# Fitting an antibody around a tryptophan on a helix-turn-helix regulator

A tryptophan on a β-strand was the landmark of this binding site, with a threonine beside it, basic residues nearby and a cysteine-bearing helix close at hand. The target was a helix-turn-helix transcriptional regulator from Streptomycetaceae, and the binder was an antibody Fv. All structures and outcomes here were predicted by computation, and none was tested in an experiment.

Target sequence: MPAEQATDHRSGLLPFVDEDPTCGPPLEVDPLPRERAEALARSVKGIADPTRLQILSVLLAAPDGEACVCDMTPLLDLAQPTVSYHMKILVSTGLVSRRKRGTWAWYAVRPEQRAVLDALIWGEGEGEGPAEA

Starting Fv: VH: EVQLVQSGAEVKKPGSSVKVSCKASGGTSKYYWVSWVRQAPGQGLEWMGVIFPLSGTKNYAQKFQGRVTITADESTSTAYMELSSLRSEDTAVYYCAREDYKTGDAPSWGQGTLVTVSS VL: NFMLTQPHSVSESPGKTVTISCTRSSGSIDENPVQWYQQRPGSAPTTVIYEDSKRPSGVPDRFSGSIDSSSNSASLTISGLKTEDEADYYCQSLDEENWAIVFGGGTKLTVL

Co-folded model of the target and the binder:
């Protein structure tokens, strides 16, 4: 059985691909590893919400880089359960850390996420957040 | 160290109200909360509610919703708890507790205020 | 909406060690700060442990607090027991979602 090859000296040529300039050569790239894609997707889902973006903006602008739920509720005019719900999501996605201090819990943007989130929310990060305080 | 001094003991009739005060000294932070906790004779501690005076945010235990009002006057560094429609079961020692939540220091407790409700 | 369960009473001899448990019925004990309060008869409570294991100034280092995530419980340990340690002890944990403070039922410590 021949390979029918078929080669038809025409176009069947698989000479390859390079004869059509609009098709360029085949891609030889390694895709983003699955594990990294899953982690990134969790982070992106964490910011795909107006309330969570507002929360992140407050955390980024906080004087000591930390805030408690008690700081958020009056600034955002949100009920405490609503703030707590969104904070859990931000923590679970790896964007925000939670630590105990005294009787309450405190939240901060993780250091490794800060530059990216600052750039996303405020632009190129030239400012340390808007001067809205 | 913050010190908390509460108002004196009170004897009340059923159906009336009581307002207990809690004055702080030694604290200069505006970042604090005050909780009210009561203890009936021979019983444990029972949380009543909290106020964050800077924001005015408050929350009350469900058992006391509608009967308790917690307020604060920052100019005098004094918090208040008012309990209305008193019954004999409200006879207890009422405590305030306060913590500066920016420093995370341990809560300080007031000395307690005995409220006796009897006919 | 959870409970903190403590033993009703514990007793031990002077000089010995006692541990008082505090078990949280739902939600995580180790993700929320735990305080321990001492109340001697006729007196207001005082804080002996805060933020799980920290001691306020003036509290002896024979008082210690710990968390056991696997049993969802906190513990107050008092070593070198003294007769002045005879008191009621309350644990307290945070219900952050409901902005509430929850107390355990209290444990009477008797020093025999």
């Amino acid at each position: 059985m021949p390979a029918e090859q078929a080669t038809d000296h025409r176009s069947g040529l698989l000479p390859f691909v390079d004869e059509d300039p609009t098709c360029g050569p085949p891609l030889e790239v390694d895709p983003l590893p699955r594990e990294r894609a899953e982690a990134l997707a969790r982070s992106v889902k964490g910011i795909a919400d107006p309330t969570r973006l507002q929360i992140l903006s407050v955390l980024l602008a906080a004087p000591d880089g930390e805030a408690c739920v008690c700081d958020m509720t009056p600034l955002l005019d949100l009920a405490q359960p609503t703030v707590s719900y969104h904070m859990k999501i931000l923590v679970s996605t790896g964007l925000v850390s939670r630590r105990k201090r005294g009787t309450w819990a405190w939240y901060a943007v993780r250091p490794e996420q800060r530059a990216v989130l600052d750039a996303l929310i405020w632009g190129e990060g030239e400012g340390e957040g808007p001067a809205e305080a | 160290e913050v010190q908390l001094v509460q108002s004196g003991a009170e004897v009340k009739k059923p159906g009336s109200s009581v307002k207990v005060s809690c004055k702080a000294s030694g604290g200069t932070s505006k970042y604090y909360w005050v909780s009210w906790v009561r203890q009936a004779p021979g019983q444990g501690l029972e949380w009543m509610g909290v106020i964050f005076p800077l924001s005015g945010t408050k929350n009350y235990a469900q058992k006391f919703q509608g009967r308790v009002t917690i307020t604060a006057d920052e100019s005098t560094s004094t918090a208040y708890m008012e309990l209305s429609s008193l019954r004999s079961e409200d006879t207890a020692v009422y405590y305030c507790a306060r913590e500066d939540y920016k420093t995370g220091d341990a809560p300080s407790w007031g000395q307690g205020t005995l409220v006796t409700v009897s006919s | 909406n959870f409970m903190l369960t403590q033993p009703h009473s514990v007793s031990e001899s002077p000089g010995k060690t006692v541990t008082i448990s505090c078990t949280r019925s739902s939600g995580s004990i180790d993700e929320n700060p735990v305080q321990w309060y001492q109340q001697r008869p006729g007196s207001a409570p005082t804080t002996v442990i805060y933020e799980d294991s920290k001691r306020p100034s003036g509290v002896p280092d024979r008082f210690s607090g710990s968390i056991d995530s696997s049993s969802n419980s906190a513990s107050l340990t008092i070593s070198g027991l003294k007769t002045e340690d005879e008191a009621d002890y309350y644990c307290q944990s945070l219900d952050e979602e409901n902005w509430a403070i929850v107390f355990g039922g209290g444990t009477k410590l008797t020093v025999l």

Residues are numbered sequentially along each chain, not by an antibody scheme. Each round was compared with the parent sequence, meaning the best design up to that point.

## Round 1: heavy-chain W33→A

Heavy-chain W33, in CDR-H1, lay against target T103 and W104. Following W33→A, the complex showed greatly improved predicted binding, and this variant became the parent sequence.

The alanine made no lasting contact, but heavy-chain E99 gained a hydrogen bond to target W104, and heavy-chain Y101 gained one to target D71. The bulky indole may have kept CDR-H3 from settling against the target.

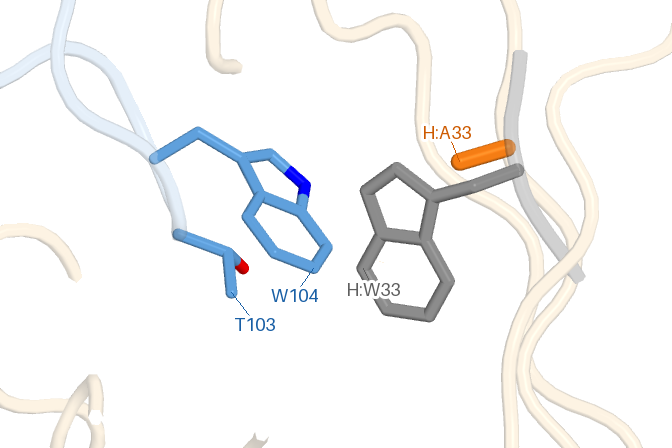
Heavy-chain W33→A beside target T103 and W104, with the old side chain gray, the new one orange and target residues blue. Throughout, dashed lines are the polar contacts of just the one model drawn; some don't hold up in repeat predictions, and the text doesn't count them.

## Round 2: heavy-chain E99→Q/K102→R and light-chain E97→L

In CDR-H3, E99 hydrogen-bonded to target T103 and W104, while K102 formed a salt bridge with target D64. Light-chain E97 only grazed target P81. Modelled in complex with the target, the triple variant was seemingly a weaker binder, and it was dropped.

Q99 kept the bond to T103 but lost the one to W104, and R102 paired with target D71 instead of D64. The missing W104 bond was a plausible cause, though the three mutations could not be separated.

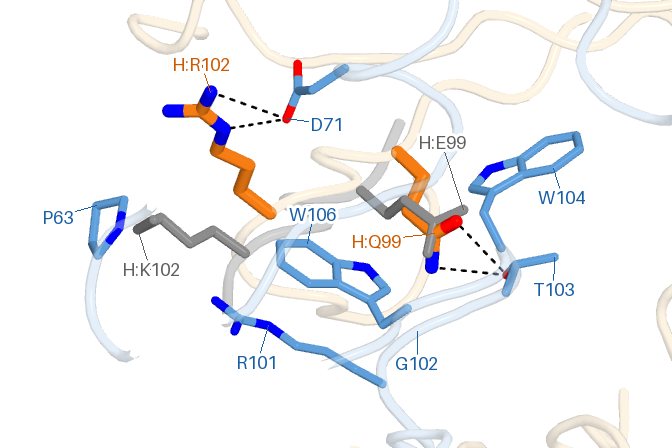
Heavy-chain E99→Q/K102→R with target residues including D71, T103, W104 and W106.

## Round 3: heavy-chain T103→S

The antibody's own T103, in CDR-H3, scarcely reached target R101. Bearing T103→S, the Fv was predicted to bind with about the same strength, so the parent sequence stayed.

Serine was equally peripheral, suggesting that the lost methyl group mattered little. A new hydrogen bond from light-chain Q35 to target T103 brought no evident benefit.

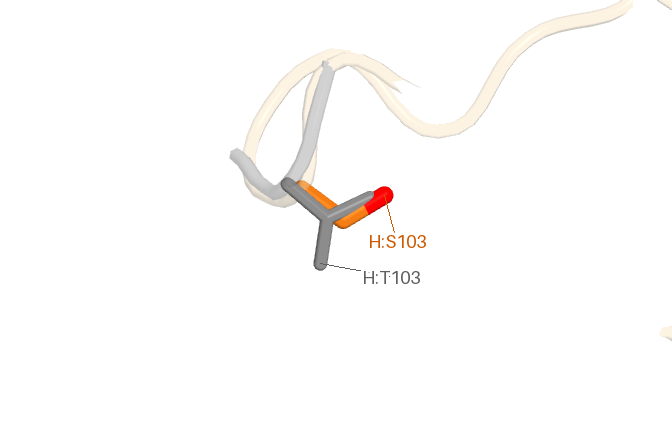
Heavy-chain T103→S, with no target residue near enough to be drawn.

## Round 4: light-chain L94→V

Light-chain L94, in CDR-L3, rested on target W104. In the predictions, L94→V appeared to compromise binding severely, and leucine was retained.

Valine still touched W104 and also met target T103, so the contacts did not explain the drop. A shorter, β-branched side chain may have fitted the indole less snugly.

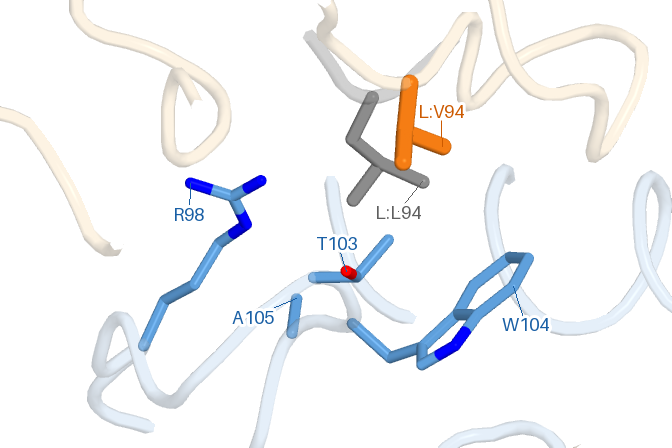
Light-chain L94→V with target R98, T103, W104 and A105.

## Round 5: heavy-chain E99→Y/T103→Y and light-chain N32→Y

Tyrosines replaced heavy-chain E99, bonded to target T103 and W104; heavy-chain T103, at the fringe; and light-chain N32, bonded to target R98. Following these mutations, the complex showed impaired predicted binding, and none was kept.

Y99 pressed against its neighbours without hydrogen-bonding, and heavy-chain Y101 lost target D71. Y32 exchanged R98 for contacts with target K100 and A105. The added packing probably failed to repay the lost polar interactions.

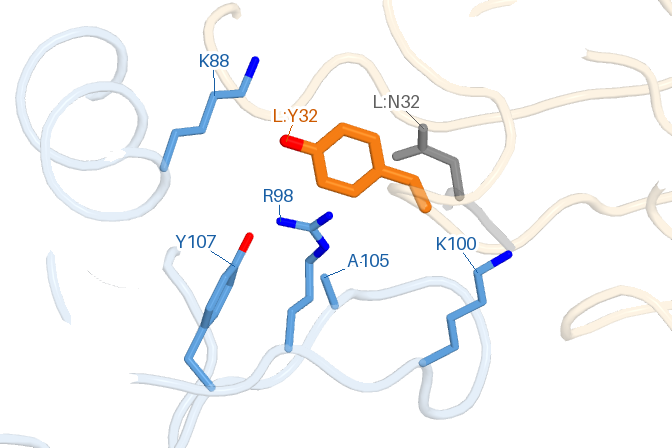
Light-chain N32→Y with target residues including R98, K100 and A105.

## Round 6: heavy-chain E99→L

Here heavy-chain E99, the hydrogen-bond partner of target T103 and W104, changed alone. The modelled E99→L variant was seemingly a much weaker binder and was set aside.

Leucine touched both residues, but its side chain could bond to neither, and heavy-chain Y101 again lost target D71. The threonine hydroxyl and indole NH likely needed an acceptor here, since burying polar groups without partners is costly.

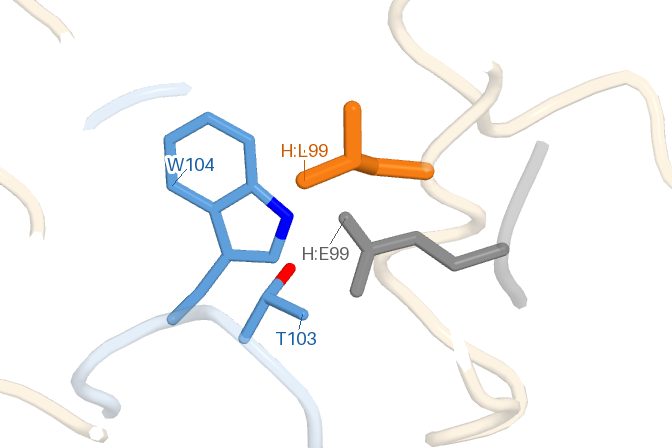
Heavy-chain E99→L with target T103 and W104.

## Round 7: heavy-chain K102→R

Heavy-chain K102 paired with target D64, leaned on W106 and bonded through its backbone to R101. Bearing K102→R, the Fv had essentially unchanged predicted affinity, and lysine stayed.

Arginine reproduced these interactions, so either long cation seemed suitable. This pointed to the other mutations, or their combination with it, as the trouble in round 2.

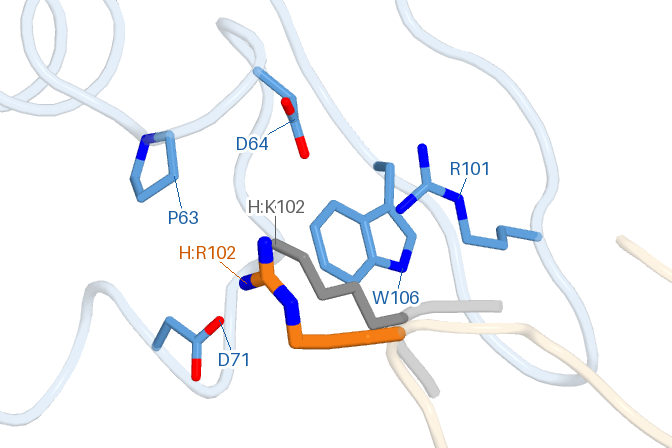
Heavy-chain K102→R with target residues including D64, R101 and W106.

## Round 8: heavy-chain E99→D and light-chain N32→D/P33→S

Heavy-chain E99 bonded to target T103 and W104. In CDR-L1, N32 bonded to target R98, and P33 lay across target K100, G102, T103 and W104. By the calculations, the three mutations appeared to boost binding, and all entered the parent sequence.

D99 kept the W104 bond, D32 formed a salt bridge with R98, and S33 bonded to the G102 backbone. Light-chain W99 also gained a hydrogen bond to target S84. Better charge and polar pairing may have explained the gain, but no single mutation could be credited.

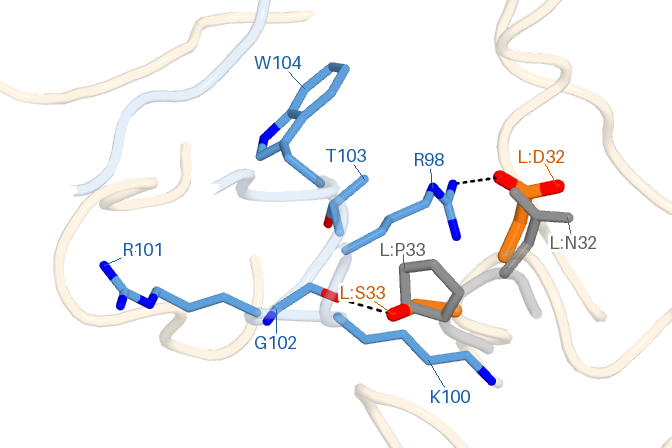
Light-chain N32→D/P33→S with target residues including R98, G102 and T103.

## Round 9: heavy-chain F52→I and light-chain E51→R/L94→P

Heavy-chain F52, in CDR-H2, spanned target C70 and W104. Light-chain E51, in CDR-L2, met target K100 and R101 and bonded to the G102 backbone, while light-chain L94 touched W104. Following these mutations, predicted binding was badly impaired, and the parent sequence stood.

I52 lost W104, R51 retained only packing against G102, and P94 touched target T103 and W104. Possible causes included thinner packing around the tryptophan, a positive charge beside basic residues and a proline constraining CDR-L3.

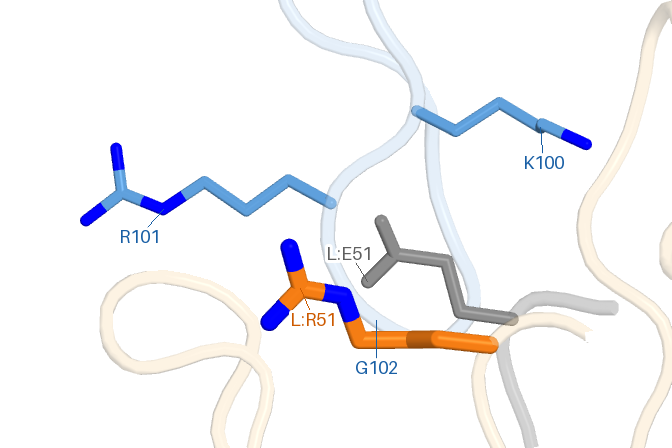
Light-chain E51→R with target K100, R101 and G102.

## Round 10: heavy-chain K102→F and light-chain Q35→T/W99→R

Heavy-chain K102 paired with target D64, and light-chain Q35 brushed target G102 and T103. Light-chain W99, in CDR-L3, covered target V69, Q80, P81 and W104 and bonded to S84. The modelled variant was seemingly a far weaker binder and was not carried forward.

F102 lost the salt bridge, and T35 had no stable contact. R99 bonded to Q80 but gave up P81, S84 and W104. Losing an indole that bridged helix and strand probably contributed, although it was not tested alone.

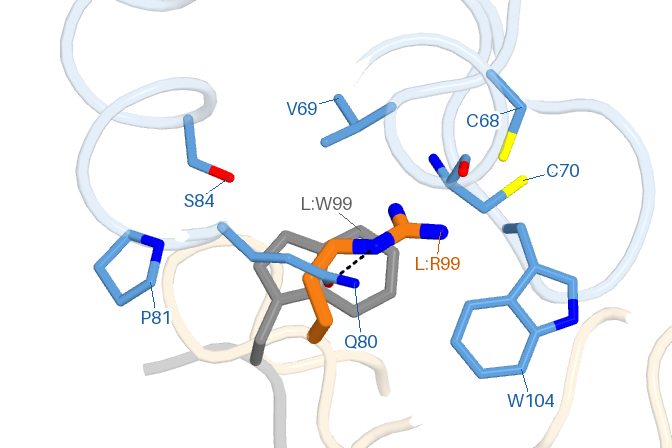
Light-chain W99→R with target residues including V69, Q80, P81, S84 and W104.

## Round 11: heavy-chain F52→L/T57→N/Y101→V

On the heavy chain, F52 touched target C70 and W104, T57 bonded to target T73 and the C70 backbone, and Y101 stretched across target C68, C70, D71, W104 and W106. Bearing all three mutations, the Fv was predicted to bind about as strongly, leaving the parent sequence in place.

L52 preserved the packing and N57 the hydrogen bonds. V101 held on to both tryptophans, while heavy-chain Y31 took over bonding to D71, perhaps compensating for the smaller side chain.

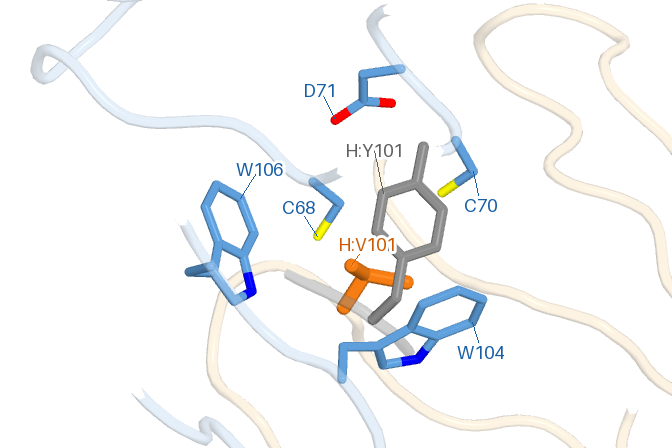
Heavy-chain Y101→V with target C68, C70, D71, W104 and W106.

## Round 12: heavy-chain F52→L and light-chain S33→W/I101→Y

Heavy-chain F52 contacted target C70 and W104, light-chain S33 bonded to the target G102 backbone, and light-chain I101 skimmed target T103 and W104. In the modelling, the mutations appeared to compromise binding heavily and were discarded.

The complex could not be placed reliably, so its contacts were unknown. Because F52→L had been tolerated in round 11, crowding by the larger light-chain residues was a tentative explanation.

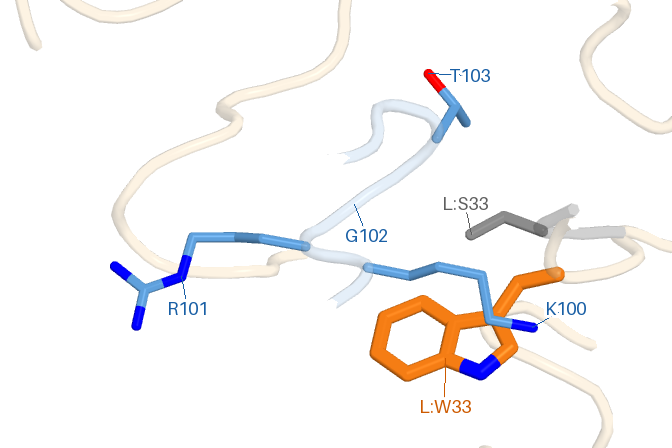
Light-chain S33→W with target K100, R101, G102 and T103.

## Round 13: light-chain S33→N

Besides bonding to target G102, light-chain S33 sat against target T103. Following S33→N, the complex showed roughly unchanged predicted binding, and serine remained.

Asparagine kept the backbone bond and shifted its packing to target K100. A modest polar side chain seemed sufficient beside this loop.

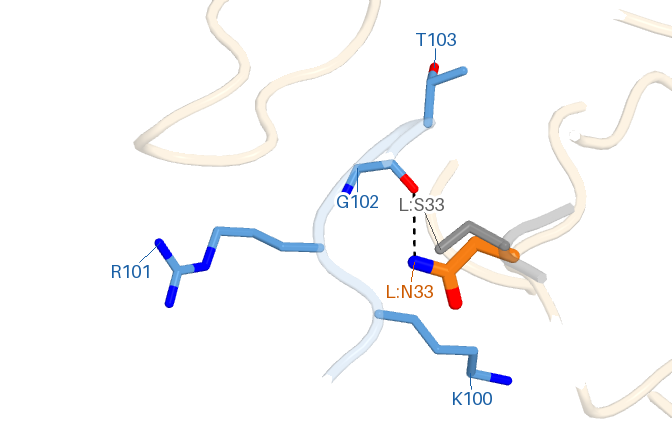
Light-chain S33→N with target K100, R101, G102 and T103.

## Round 14: heavy-chain F52→V and light-chain Q35→Y/E96→A

Heavy-chain F52 lay on target C70 and W104, and light-chain Q35 hardly met the target. Light-chain E96, in CDR-L3, paired with target R98 and bonded to S84 and Y107. The modelled variant was seemingly a weaker binder and was not kept.

Y35 gained hydrogen bonds to target G102 and T103, but V52 lost W104 and A96 barely reached its former partners. CDR-H3 also lost contacts, including its salt bridge to target D64. Together, the losses probably outweighed the new bonds.

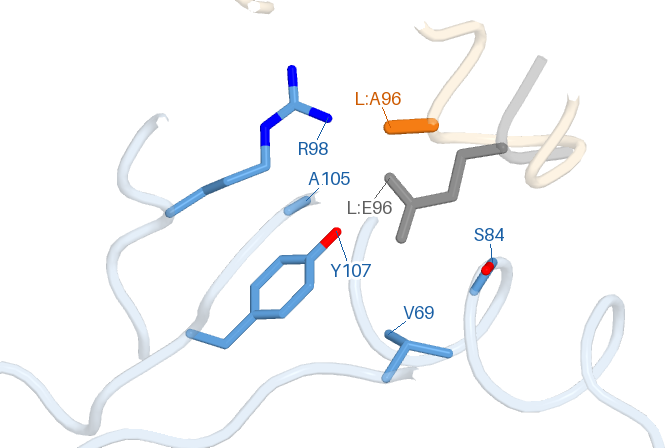
Light-chain E96→A with target residues including S84, R98 and Y107.

## The best design

The round 8 variant, carrying heavy-chain W33→A/E99→D and light-chain N32→D/P33→S, finished as the best design, with predicted binding far better than the start.

Final Fv: VH: EVQLVQSGAEVKKPGSSVKVSCKASGGTSKYYAVSWVRQAPGQGLEWMGVIFPLSGTKNYAQKFQGRVTITADESTSTAYMELSSLRSEDTAVYYCARDDYKTGDAPSWGQGTLVTVSS VL: NFMLTQPHSVSESPGKTVTISCTRSSGSIDEDSVQWYQQRPGSAPTTVIYEDSKRPSGVPDRFSGSIDSSSNSASLTISGLKTEDEADYYCQSLDEENWAIVFGGGTKLTVL

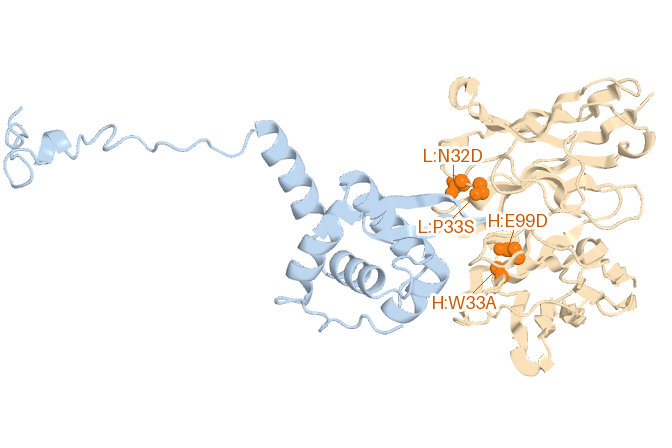
The whole final complex, with the target pale blue, the binder pale orange and side chains that differ from the start as orange spheres.

## What this target wants from a binder

The predictions favored a close but uncrowded fit around target W104: a small residue at heavy-chain 33, an acidic hydrogen-bond acceptor at heavy-chain 99 and leucine at light-chain 94. Combined mutations suggested, less firmly, phenylalanine or leucine at heavy-chain 52 and tryptophan at light-chain 99.

Around that core, the favored designs faced target R98 and K100 with acids at light-chain 32, 51, 52 and 96. They offered the target G102 backbone a compact polar residue at light-chain 33, and met target D64 with lysine or arginine at heavy-chain 102.

The clearest things to avoid were tryptophan at heavy-chain 33, leucine at heavy-chain 99 and valine at light-chain 94. Each touched W104 yet was predicted to bind far less well than its alternative, so contact alone was a poor guide to fit.